# Editing a helical minibinder against shikimate kinase

The starting design is a 69-residue minibinder with four helices, set against shikimate kinase from Eubacteriales. Its third helix runs through the middle of the interface, with the others making contacts on either side. All structures here are models, and every verdict on binding comes from computation rather than experiment.

Target: MKARVSKCNNIILIGFMGTGKTTVGKLLAQRIGYRFVDTDQVIEQEVGLSIPEIFLKYGEQHFRQLEKQAIRRILTRSGMVLATGGGAVMDPANFSFLKEKGCVIALDASENTLWERLKAAKDRPMLFSDNPREKMKSLLEMRRPVYYKAHFVLPVDGKSPQEVVDDIIAIIKPEGGDDHTE

Starting binder: MDEELREQAKKDIKVFETLIEQLENNPKQLDSLLENMSEDQLQAFFELMYIAKRKGITTAELFEKIVNS

A model of the two together, with the target as the first chain:
Amino acid sequence: MKARVSKCNNIILIGFMGTGKTTVGKLLAQRIGYRFVDTDQVIEQEVGLSIPEIFLKYGEQHFRQLEKQAIRRILTRSGMVLATGGGAVMDPANFSFLKEKGCVIALDASENTLWERLKAAKDRPMLFSDNPREKMKSLLEMRRPVYYKAHFVLPVDGKSPQEVVDDIIAIIKPEGGDDHTE
Amino acid sequence: MDEELREQAKKDIKVFETLIEQLENNPKQLDSLLENMSEDQLQAFFELMYIAKRKGITTAELFEKIVNS
């Protein structure tokens, strides 16, 4: 009998924006035969607006209600790789629920890696001054202790998406093969 | 959507309009505005920057498209 590909009913990727949750999640789902779901994309499809549009037009409280509802509806099933938004686990009820429904893996990147992914060539120089970067760093530092309560924390600096997927597969692999004695 | 949530969203839009204007015009006033933003507002701001980067436009351009849509 071929061994299970994963000991986890669902694999849930958390982490700051720019850590590669969507890219890594799609590749992982393909490699292990799971479905890929992104909570932000589900919310956008249901509402008909992008995440920033929802924030700006309806406010953060409304978005957080939509997010909580989407997480619970999505995870009525198993066999998924789920990418969550960066703020989803700041609600302890969401984090507790995610941990109950699957293996929660935090993708972690340095402040420098995240800033380089965030800054755009076309934005005005003031957006790349010290203050916005320092605020991003402060937000990251505030959130990182919460991300570190995941079942696993995986550094992604200097790794290709394929390398990160390989690392995740090693984490989720069942202990011992079904034809192995040692 | 209830009317109370719509009125709060209008206030949040004004905060971001002020932020984008300050980013273009006066970096020192930007410091004060960013200091007073909530975690969720900062998250939304950095999401806006990240999406703008992926689309190859400025953050101000993305914000204007959102507000005018």

Each design edits the working design, the best binder so far.

## The central helix and its neighbors

Design 1. Binder A44, in helix 3, rests against target F55. What does A44->V do?

Prediction: The binder holds more tightly, and this becomes the working design. Valine keeps the F55 contact, while binder L48 now meets target P52. The larger side chain probably fills this nonpolar patch better.

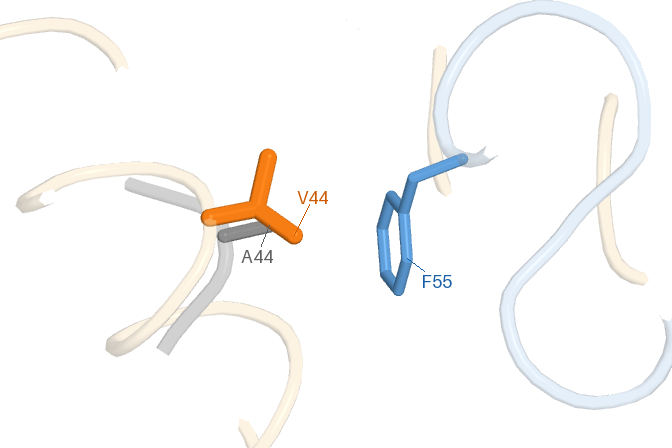
A44->V beside target F55, with the old side chain gray, the new one orange and target residues blue. Here and below, any dashes link polar atoms that lie close in one sampled model; only those that persist from model to model count as bonds in the text.

Design 2. In helix 3, L42 touches target K135, and F46 nestles among target M17, P132, K135, M136 and L139. T59, in helix 4, hydrogen-bonds to target D123. How does L42->Q + F46->M + T59->G fare?

Prediction: It binds far more weakly and is dropped. The model finds no reliable placement for it. Losing the aromatic ring, making position 42 polar or putting flexible glycine in a helix could each contribute.

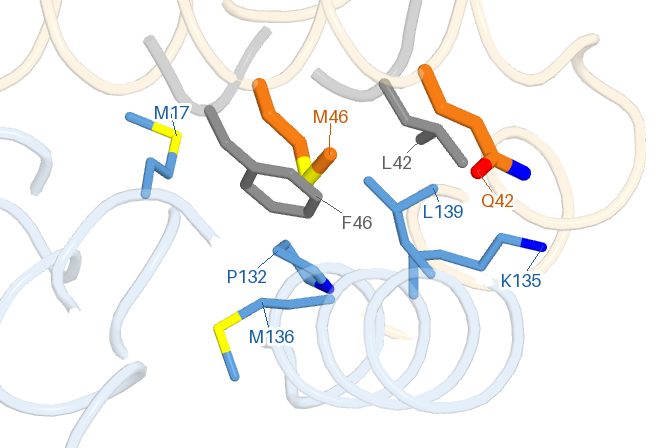
F46->M and L42->Q overlaid on the working design's pose, near target M17, P132, K135, M136 and L139.

Design 3. L30, in helix 2, touches target P132, and I51, in helix 3, touches target P52. What follows from L30->F + I51->Y?

Prediction: Binding tightens, and both edits stay. Each ring keeps the proline contact and reaches further, F30 to target M126 and Y51 to target S50. Broader packing plausibly helps, though neither edit is tested alone.

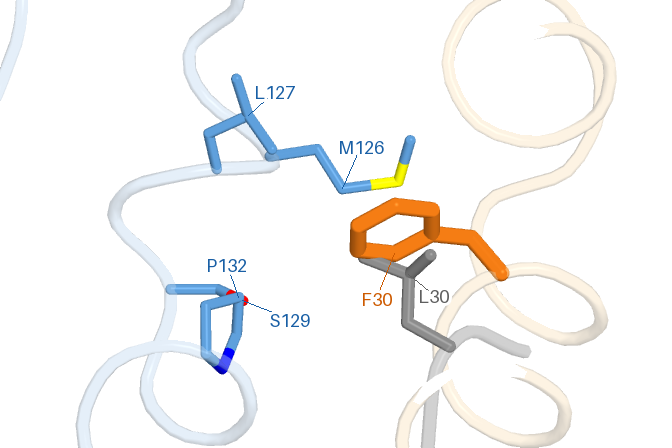
L30->F near target M126, L127, S129 and P132.

## Polar side chains along the interface

Design 4. Q22, in helix 1, grazes target M126, and Q43, in helix 3, hydrogen-bonds to target R143. What about Q22->V + Q43->E?

Prediction: Binding is about the same, so neither is kept. V22 remains marginal. E43 forms salt bridges with target R64 and R143 but lies near negatively charged target E60, which may offset them.

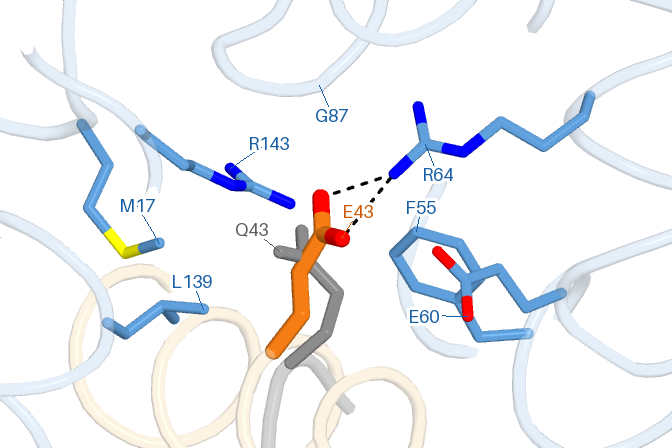
Q43->E among target E60, R64 and R143.

Design 5. E35, in helix 2, forms a salt bridge with target K135. How does E35->S compare?

Prediction: There is little difference, and the working design stands. Serine only brushes target N131 and K135, suggesting that the lost bridge contributes little.

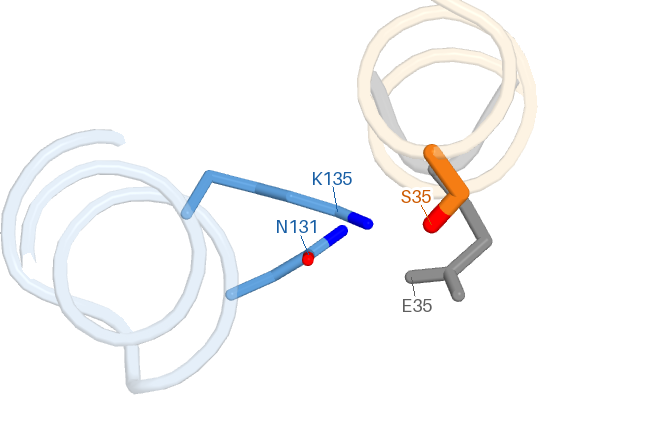
E35->S beside target N131 and K135.

Design 6. L5, in helix 1, leans on target Q61, while E35 still pairs with target K135. What is the effect of L5->D + E35->D?

Prediction: This pair binds more tightly and is carried forward. Both aspartates retain the old partners, and binder D31 gains a hydrogen bond to target N131. That bond comes and goes between designs, so the contacts offer no clear explanation.

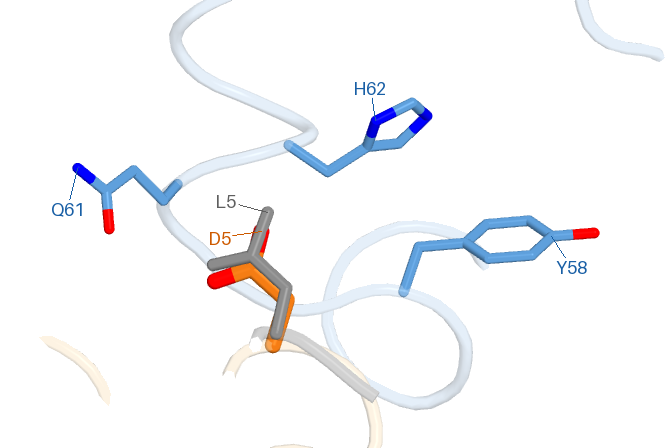
L5->D near target Y58, Q61 and H62.

## Around target F55, L56 and M17

Design 7. In helix 1, Q8 has no lasting target contact and I13 touches target L56. E47, in helix 3, lies against target M17. How does Q8->S + I13->R + E47->L do?

Prediction: Tighter binding makes this the working design. S8 stays clear of the target, R13 adds a hydrogen bond to the backbone of target L56, and L47 touches both target M17 and F55. Leucine likely suits these nonpolar neighbors better than a charge does, but its share of the gain is unknown.

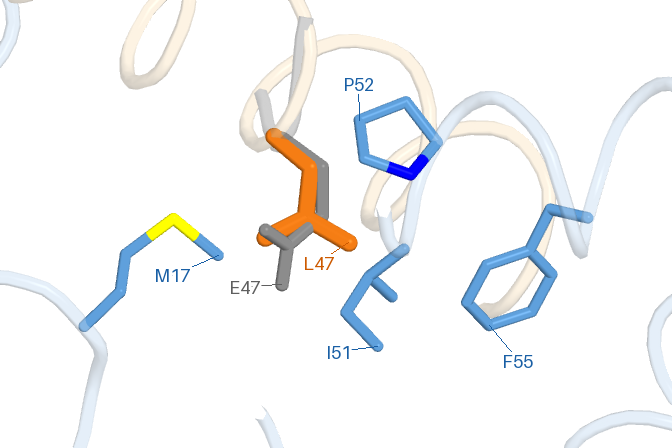
E47->L near target M17, I51, P52 and F55.

Design 8. M1, at the binder's tip, touches target Y58 and H62. L48, in helix 3, touches target P52 and L56. What happens with M1->H + L48->Y?

Prediction: The design binds more weakly and is set aside. H1 has no stable partner. Y48 keeps leucine's contacts, but binder R13 loses target L56 and binder L47 loses target F55. The bulky ring may displace its neighbors, or the detached tip may be responsible.

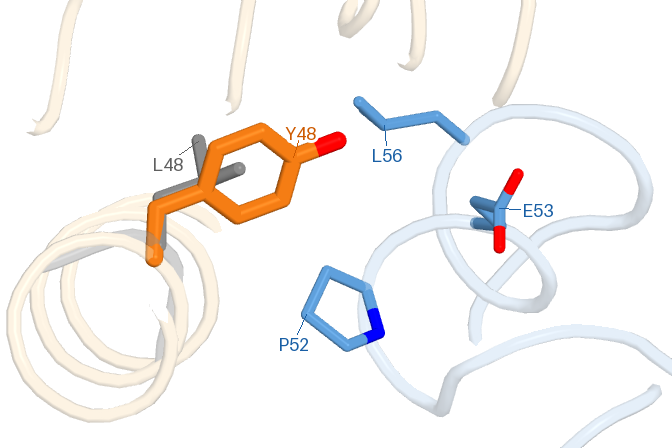
L48->Y beside target P52, E53 and L56.

Design 9. R13 bonds to the backbone of target L56. D31, in helix 2, hydrogen-bonds to target S129 and touches target N131. F46 sits among target M17, L118, P132, K135 and M136. What does R13->H + D31->I + F46->V give?

Prediction: Binding is much weaker, with no dependable pose, and the edits are discarded. Valine probably underfills the pocket. Both designs that replace F46 fare badly, though each also changes hydrogen-bonding residues.

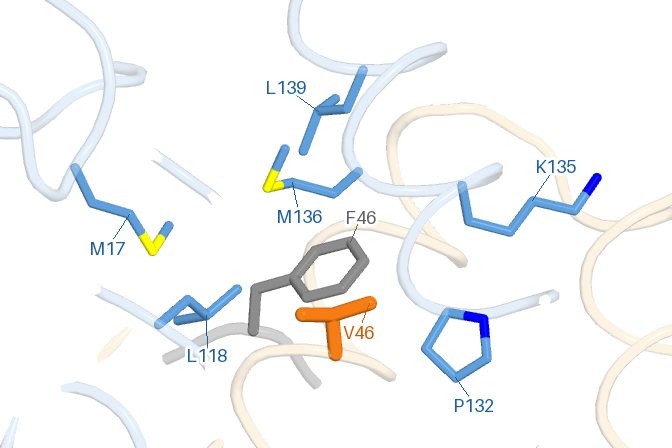
F46->V overlaid on the working design's pose, among target M17, L118, P132, K135, M136 and L139.

Design 10. F16, in helix 1, lies against target L56. How does F16->M compare?

Prediction: Binding is essentially unchanged, and F16 stays. Methionine hardly reaches target L56, so this contact appears dispensable, perhaps because other binder residues cover the same leucine.

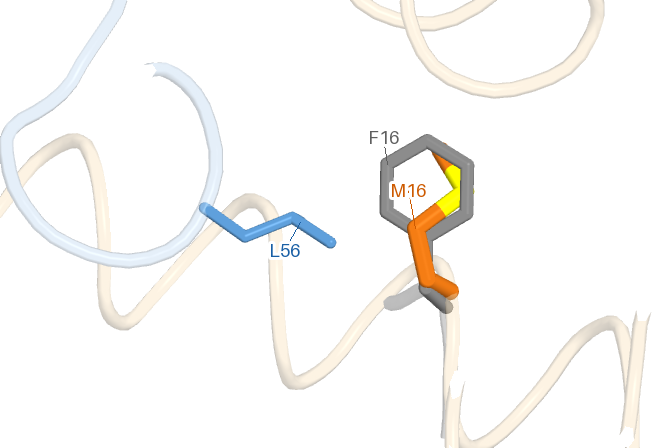
F16->M beside target L56.

## Helix 1 and the start of helix 3

Design 11. L23, in helix 1, just skims target L127. D40, in helix 3, sits against target E60, which shares its charge. What comes of L23->M + D40->V?

Prediction: The binder grips more tightly, and both edits are kept. M23 settles against target R124 and L127, while V40 touches target E60 without repelling it. Longer reach, relieved repulsion or both could explain the gain.

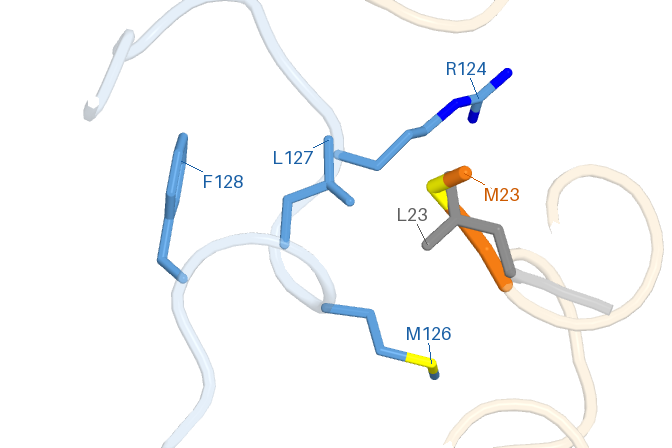
L23->M near target R124, M126, L127 and F128.

Design 12. E17, in helix 1, and N26, in the following loop, have no regular target partners. Q43 now hydrogen-bonds to target R64 and R143. What about E17->N + N26->D + Q43->E?

Prediction: Binding stays about level, and nothing is adopted. N17 and D26 remain unengaged, while E43 forms salt bridges with the same arginines.

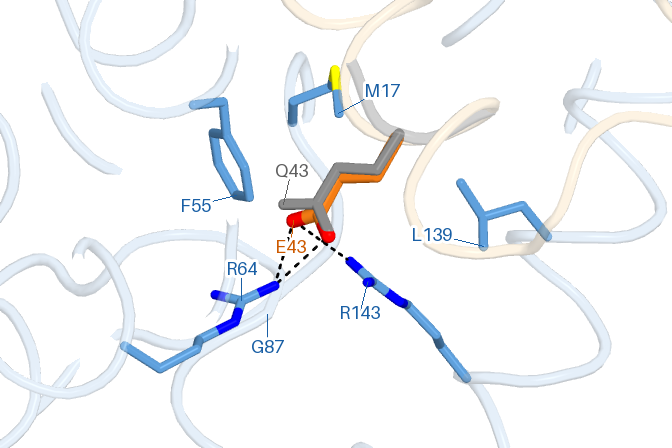
Q43->E near target R64, L139 and R143.

Design 13. With Q43 still bonded to target R64 and R143, what does Q43->E do alone?

Prediction: It binds about as tightly, so glutamine remains. The salt bridges form, and binder F46 loses touch with target L118. The cost of drawing a charge out of water may cancel the added attraction.

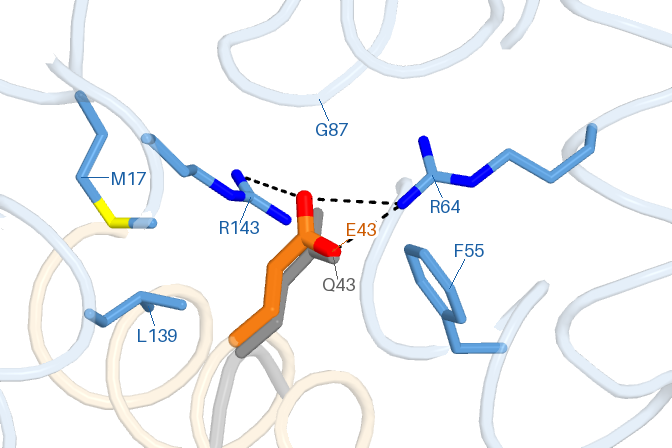
Q43->E with target M17, F55, R64 and R143.

Design 14. D12, in helix 1, has no consistent target contact. How does D12->L fare?

Prediction: It binds more tightly and becomes the working design. Leucine reaches target F55, probably extending the nonpolar cover provided by binder V44 and L47. Elsewhere, binder M23 gains target M126 and binder F45 gains target P132, while binder F16 leaves target L56.

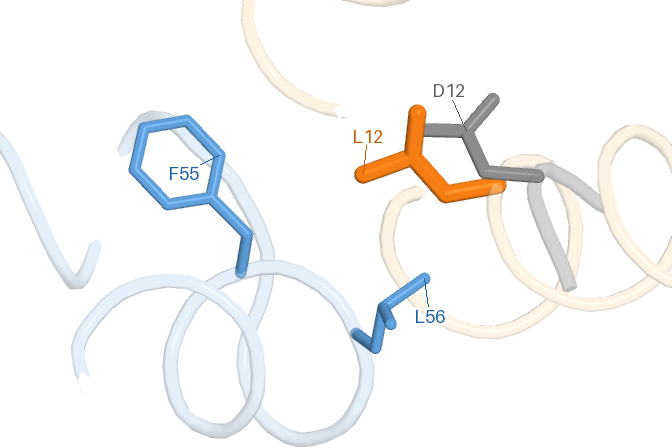
D12->L beside target F55 and L56.

Design 15. With L12 in place, Q43 keeps its hydrogen bonds to target R64 and R143. What does Q43->E do here?

Prediction: Binding hardly shifts, and the edit is not kept. Salt bridges replace the hydrogen bonds, and binder F45 slips off target P132. Either side chain seems to satisfy these arginines.

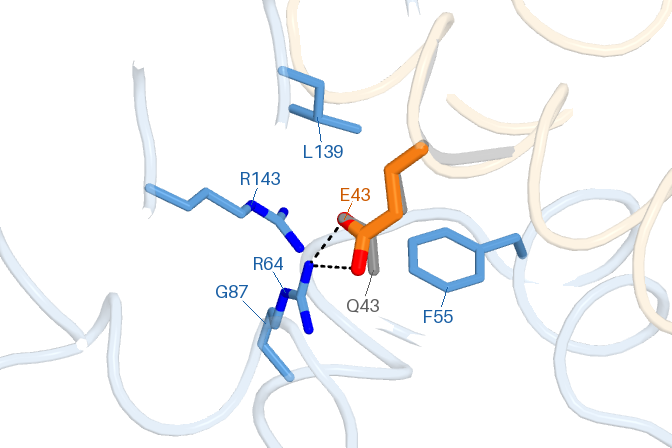
Q43->E near target F55, R64, L139 and R143.

## What this target wants

Design 14 is the overall best, predicted to bind far more tightly than the start, with a confidently modelled interface. It carries L5->D + Q8->S + D12->L + I13->R + L23->M + L30->F + E35->D + D40->V + A44->V + E47->L + I51->Y.

Final binder: MDEEDRESAKKLRKVFETLIEQMENNPKQFDSLLDNMSEVQLQVFFLLMYYAKRKGITTAELFEKIVNS

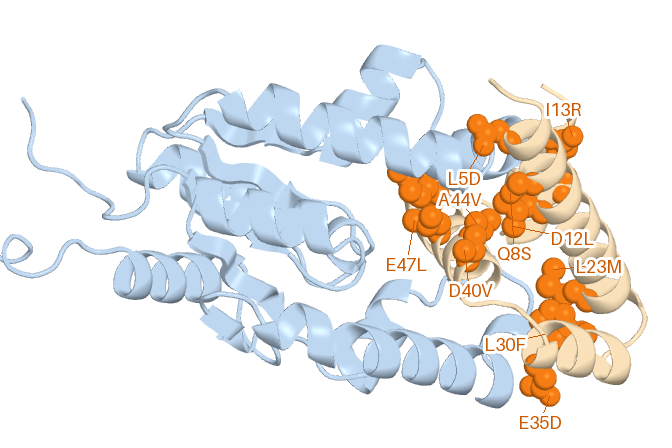
The final complex, with the target pale blue, the binder pale orange and side chains that differ from the start as orange spheres.

The predictions favor nonpolar cover over target F55 and L56, from binder L12, V44, L47 and L48. The gains at positions 12 and 44 are the clearest, since each comes from a single edit. With less certainty, they favor aromatic rings at binder positions 30 and 51 against target prolines, methionine at 23 beside target L127, and an uncharged residue at 40 beside target E60.

Binder F46 appears to anchor the pocket around target M17 and M136 and is best retained, along with the hydrogen-bonding R13, D31 and T59. Binder position 43 accepts glutamine or glutamate, and the salt bridge at 35 seems optional. The predictions argue against shrinking F46 or pairing a bulky ring at 48 with the loss of M1, and they give little reason to pursue extra salt bridges at position 43.